Scientist: The target is a DUF1488 family protein from Bordetella.

Target sequence: MFDETARFSPNPKGVAFAFDDRGGDPCVGWVSVDALAELMGKDLSQSEALAAYEKHFCRIHAIVERKISVSQGSRVFVEDLFGA

Starting binder: QVLLNEKGEPATDEDLIEIIKKLGKERKAPEKILKKILKALLKFGPGEYSNPEDVAIHFDIYLPVFLSQ

The predicted pose of the binder on its target:
């Protein structure tokens, strides 16, 4: 899904993006390049990381919403792809 | 890899607020919008950010979002 809010964040390497929480309030999330690389099965350039984020938009947003609901922040790391 | 203050210690809420206010001045954010951004960034606390560049990137995503409301 195209997301005009998404931006590469270089240190640490990730993609930052806007979303609305369950109450409709604007939030910013972030997913690591390492997590995106895990989803794609390969190392990613900056442009490939942005494309990978858009490809996996729904899964990344679901993880962020889950983490916020349990007060674990708004960042998605590799370990978050595995559900615990 | 957490936001550090000038002493090299983990940033406090007060340290984070100072960074956000400086960004607000530099970005010429309207006062009403700056208050919304402050509330949003402080929701997760200074431990959510790795460095001041992270804070700036978050700020710069929030700014057009709140301006469009």

All the structures and shifts in binding here are computed, not measured.

The first step is L34→F in the binder's second helix, where the leucine has no lasting contact with the target. Would you expect it to destabilise the complex?

Colleague: No, the complex is predicted to be stabilised, and this becomes the reference, the design we build on. F34 makes no lasting contact either, so the effect is probably indirect. Binder A40 gains contact with target P26, and binder K43 and F44 with target C27, while binder I61 and Y62 let go of target V28.

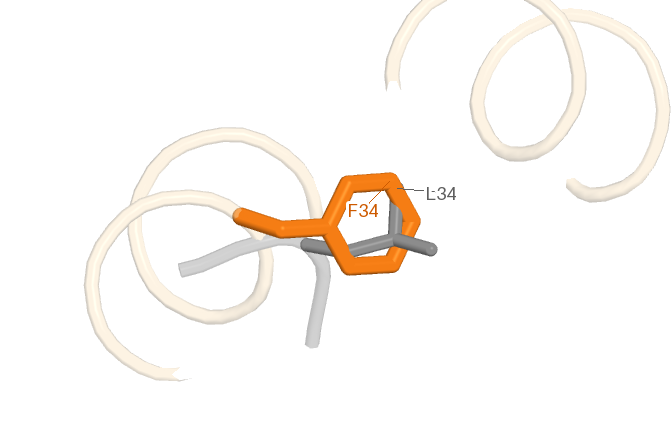
L34→F, with the old side chain gray and the new one orange; target residues, blue in these close-ups, are too distant to appear. Only one of the repeated predictions is pictured each time, with dashes for its possible hydrogen bonds; the text follows the consensus of the predictions, so the two can differ.

Scientist: Binder D54, in the third helix, only grazes target S9, N11 and P12. What happens to binding with D54→K?

Colleague: Predicted binding drops sharply, so the reference stays. No reliable bound arrangement emerges. The positive lysine may be repelled by nearby target R75.

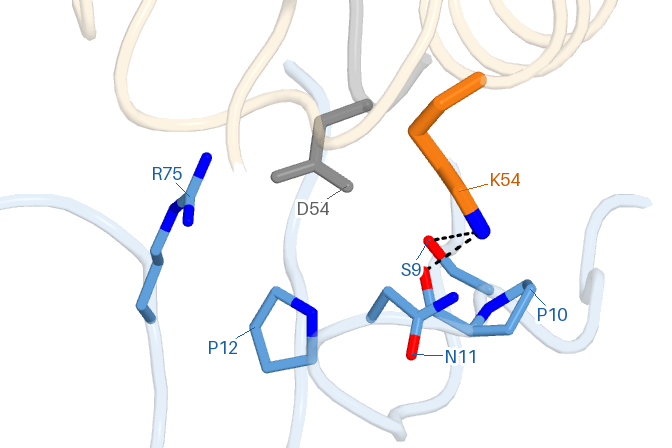
D54→K beside target S9, P10, N11, P12 and R75.

Scientist: In the binder's loop, Y49 rests on target V28 and N51 hydrogen-bonds to the backbone of target N11. Third-helix V65 brushes target T5. Does the Y49→F + N51→Y + V65→T variant hold on more tightly?

Colleague: Seemingly not; its modelled grip loosens greatly, and we drop it. It has no convincing placement on the target. Losing the N51 hydrogen bond could matter, but the three effects can't be separated.

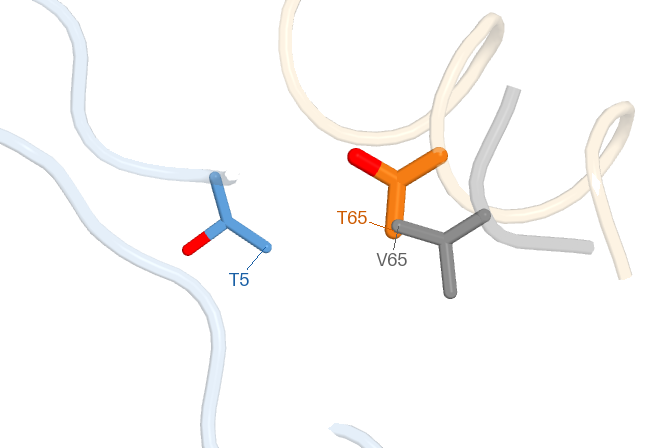
V65→T beside target T5.

Scientist: Could N51→D alone, at that same link to the target's N11 backbone, give a tighter hold?

Colleague: No, a far looser hold is predicted, with no dependable bound structure, so N51 stays. Aspartate is about the same size, but it adds a charge and cannot donate a hydrogen bond. That suggests the asparagine's amide matters here.

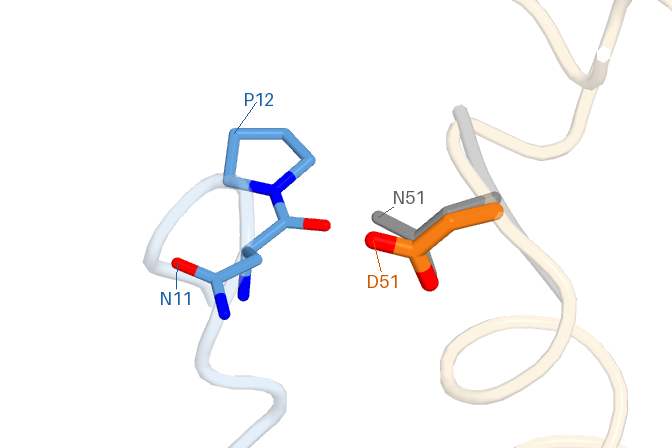
N51→D beside target N11 and P12.

Scientist: Binder S50, in the same loop, lies against target P12 and hydrogen-bonds to target R75. Would you expect S50→K to destabilise the complex?

Colleague: Yes, it is expected to be much less stable, so we keep serine. The binder's placement becomes uncertain. A long, positive side chain probably fits poorly where a small hydroxyl meets an arginine.

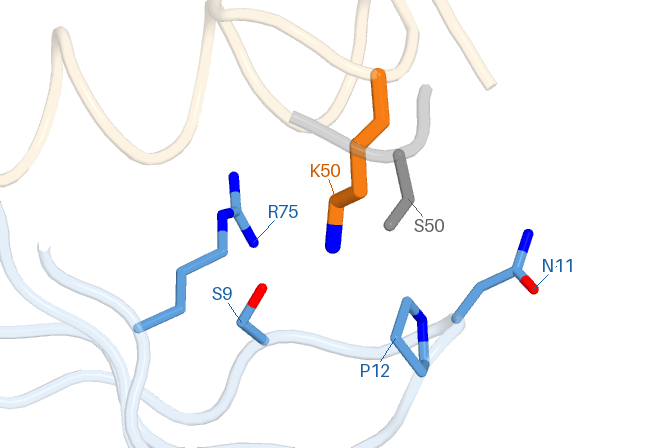
S50→K near target S9, N11, P12 and R75.

Scientist: Binder P64, in the third helix, has no persistent target contact. Suppose we introduce P64→Y. What happens to binding?

Colleague: Predicted binding increases, and this becomes the reference. Y64 lies against target loop residues E4 and T5 and hydrogen-bonds to E4. Binder I61 and Y62 regain target V28 and binder V65 meets target P26, while the contacts gained in the first step disappear. Tyrosine probably extends the interface, and removing proline may also steady the helix.

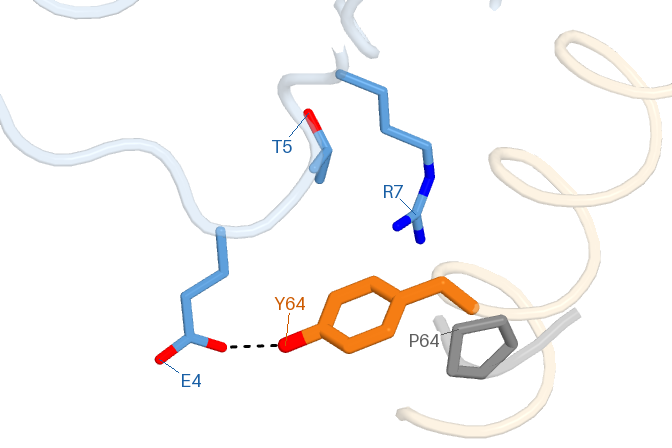
P64→Y beside target E4, T5 and R7.

Scientist: Binder S68, further along that helix, doesn't consistently touch the target. Does the S68→N variant hold on more tightly?

Colleague: Seemingly not; its computed grip stays similar, and the reference stands. N68 finds no steady partner either, which may be why exchanging these polar residues matters little.

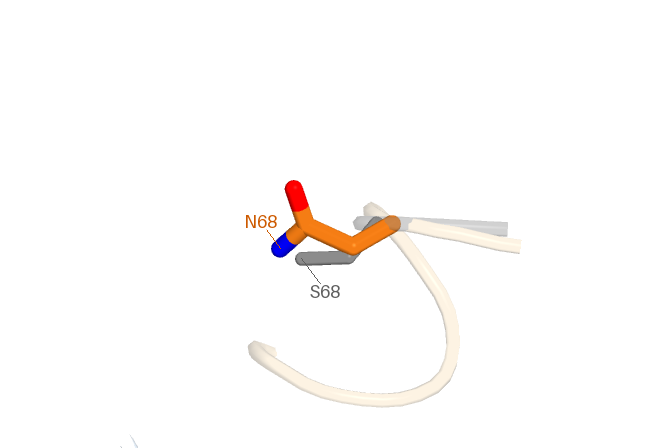
S68→N, with no target residue near enough to show.

Scientist: Binder H58, in the third helix, sits against target strand residue V28. Could H58→W give a tighter hold?

Colleague: No, the predicted hold is far looser, and histidine stays. No trustworthy bound arrangement appears. Tryptophan's double ring may be too large for the space between helix and strand.

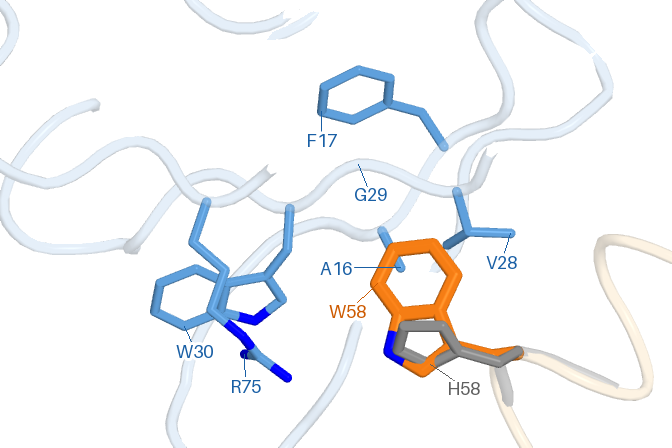
H58→W overlaid on the earlier design's pose, with target A16, F17, V28, G29, W30 and R75.

Scientist: Binder Y64 touches target E4 and T5, with a hydrogen bond to E4. Would you expect Y64→K to destabilise the complex?

Colleague: Yes, a large destabilisation is predicted, so tyrosine remains. K64 touches target E4 and hydrogen-bonds to its backbone, but loses T5. Target R7 gains contact with binder I57 and a salt bridge with binder D60, apparently without compensating. A broad ring seems to serve this loop better than a flexible positive chain, even beside a glutamate.

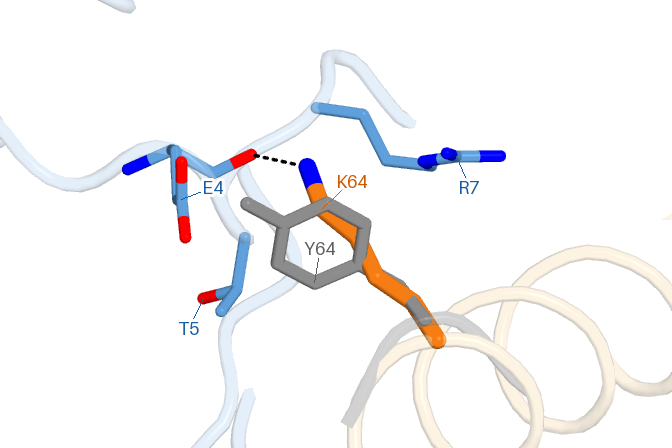
Y64→K beside target E4, T5 and R7.

Scientist: Binder I57, in the third helix, leans on target strand residue S9. What does I57→E do to binding?

Colleague: Computed binding falls steeply, and we keep isoleucine. E57 still touches target S9 and adds a hydrogen bond to it, while binder F44 and E48 engage target S74. However, binder E53, I61 and Y62 lose target P10, F17 and P26, respectively. Partly burying a charge and disturbing the neighbouring packing probably costs more than the hydrogen bonds return.

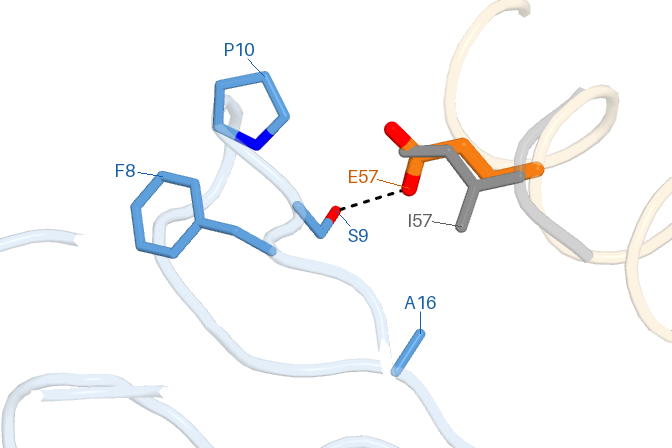
I57→E among target F8, S9, P10 and A16.

Scientist: In the binder's second helix, L38 has no regular target contact and F44 touches target I68. Third-helix D54 now forms a salt bridge with target R75. Does the L38→S + F44→Q + D54→E variant hold on more tightly?

Colleague: Seemingly yes, going by the prediction, and all three changes enter the reference. E54 keeps the bridge, while S38 and Q44 have no steady target partners. Binder I57 gains target R7, and binder K43 loses its salt bridge to target D21. The longer glutamate may reach R75 more comfortably, but the contacts don't clearly explain the gain, and no single change can take the credit.

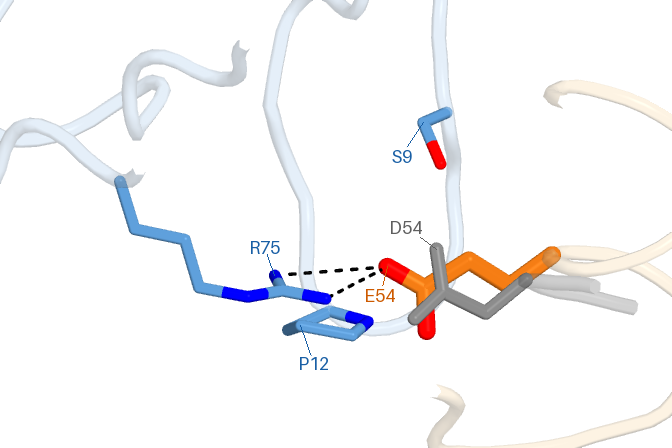
D54→E beside target S9, P12 and R75.

Scientist: Along the binder's third helix, I57 touches target R7 and S9; I61 touches target R7, A16, F17, A18 and V28; and Y62 touches target P26, C27 and V28. Could I57→V + I61→L + Y62→H give a tighter hold?

Colleague: No, a much looser hold is expected, so the reference stands. V57 loses target R7, L61 trades target A18 for T5, and H62 keeps tyrosine's partners. Binder V65 leaves target P26, though binder K43 gains a salt bridge to target D25. Together, the smaller or differently branched side chains probably fit the strands less snugly.

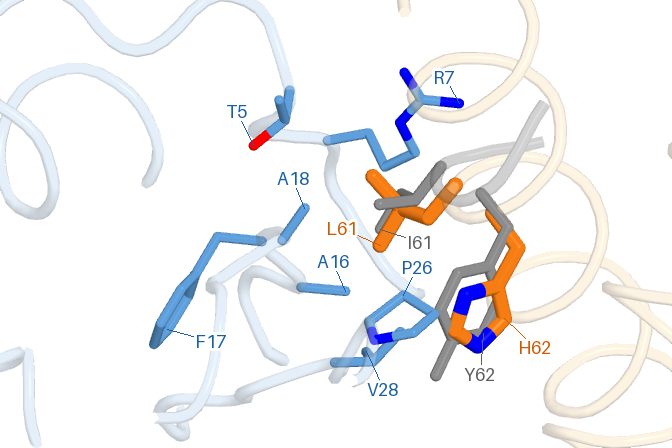
I61→L + Y62→H with target T5, R7, A16, F17, A18, P26 and V28.

Scientist: Binder V65, in that helix, rests on target P26. Would you expect V65→F to destabilise the complex?

Colleague: Yes, the modelled complex is less stable, and valine stays. F65 still rests on target P26, so the contacts don't explain the loss. The ring may simply be too bulky there.

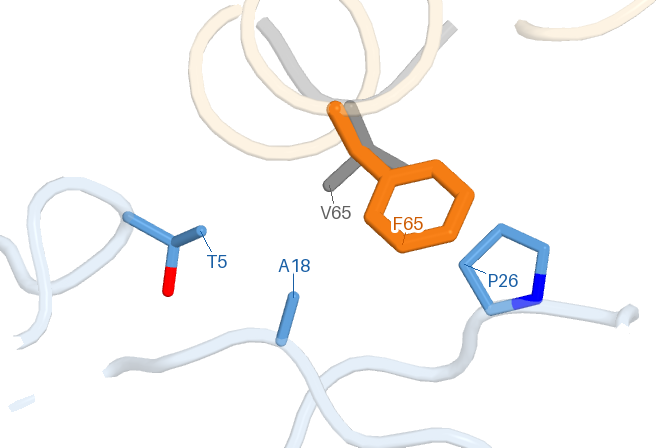
V65→F near target T5, A18 and P26.

Scientist: Binder loop residue N51 bonds to the target's N11 backbone. In the third helix, E53 touches target P10, and I61 nestles among target R7, A16, F17, A18 and V28. What happens to binding with N51→Q + E53→Q + I61→Y?

Colleague: Predicted binding decreases greatly, and none of these is kept. The variant has no well-defined position on the target. Tyrosine may overcrowd the I61 site, and glutamine may misplace the loop's amide, but neither effect is isolated.

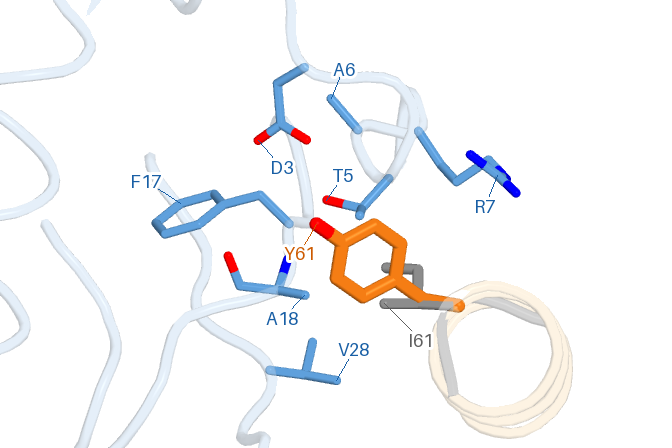
I61→Y overlaid on the earlier design's pose, with target D3, T5, A6, R7, F17, A18 and V28.

Scientist: Binder S68, in the third helix, still lacks a steady target partner. On the current reference, does S68→N tighten the grip?

Colleague: Seemingly not; the predicted grip is again similar, and serine stays. N68 forms no lasting contact, which suggests this position lies outside the interface.

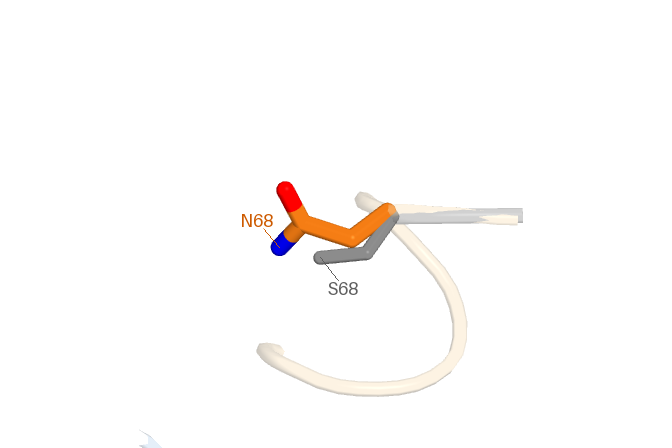
S68→N, with no target residue within drawing range.

Scientist: In the binder's third helix, E54 pairs with target R75, H58 touches target V28, and F66 touches target P26. Could E54→Q + H58→F + F66→M give a tighter hold?

Colleague: No, the computed hold is far looser, leaving the reference unchanged. Q54 loses the salt bridge and only skims target S9, P12 and W30. F58 touches target A16, V28 and W30, and M66 keeps target P26. Binder Q44 adds a hydrogen bond to target S74, and binder S50 meets target P12. Losing the charge pair may outweigh these additions, though either of the other changes could also hurt.

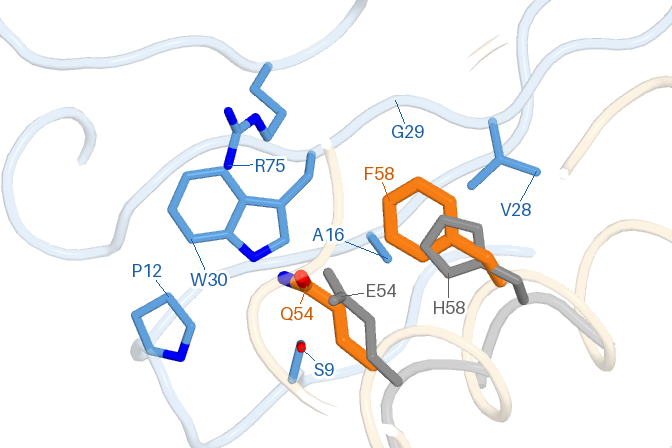
H58→F + E54→Q with target S9, P12, A16, V28, G29, W30 and R75.

Scientist: Binder S38, in the second helix, makes no sustained target contact. Would you expect S38→V to destabilise the complex?

Colleague: No, predicted stability stays about the same, and we retain serine. V38 doesn't engage the target either, so this position seems tolerant.

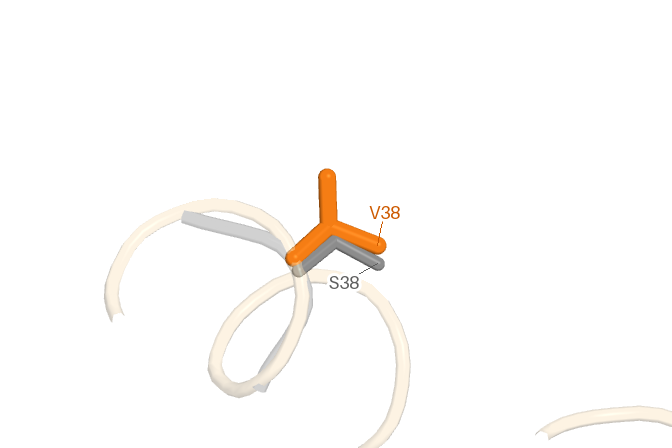
S38→V, with no target residue close enough to appear.

Scientist: Which design comes out best overall?

Colleague: The one carrying L34→F + L38→S + F44→Q + D54→E + P64→Y. It is predicted to bind far better than the starting binder, and its interface is modelled with confidence.

Its sequence is: QVLLNEKGEPATDEDLIEIIKKLGKERKAPEKIFKKISKALLKQGPGEYSNPEEVAIHFDIYLYVFLSQ

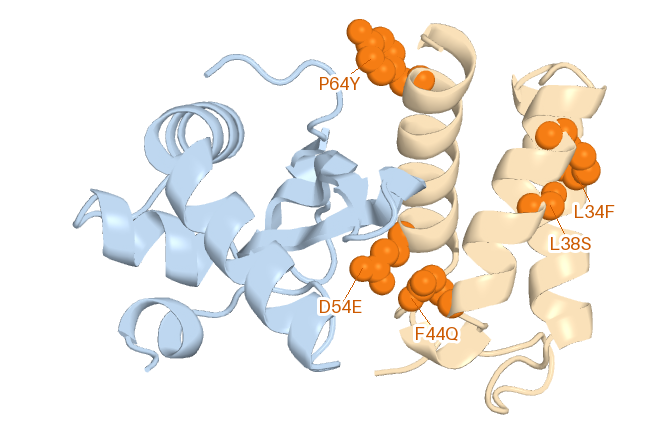
The whole final complex, with the target pale blue, the binder pale orange and side chains that differ from the start as orange spheres.

Scientist: So what does this target want from a binder?

Colleague: The predictions favor a helix fitted closely to the target's strands. Binder I61 is its hydrophobic centre, against target R7, A16, F17, A18 and V28. Beside it, they favor nonpolar I57 on target R7 and S9, and the modest ring of H58 on target V28. Binder Y62, compact V65 and F66 cover the patch around target P26, while tyrosine at binder position 64 reaches target E4 and T5. The preferences at 61, 62 and 66 are less certain, since those positions change only in combinations.

Around target R75, the predictions favor acidic binder residues, E48 and E54, with small S50 nearby. They also favor binder N51 for its hydrogen bond to the target's N11 backbone, with binder E53 resting on target P10.

They disfavor lysine at binder positions 50, 54 and 64, negative charge at 51 and 57, and bulky replacements at 58 and 65. Extra contacts seem to be worth little when they come at the expense of the packing on the strands or the charge pairing with target R75.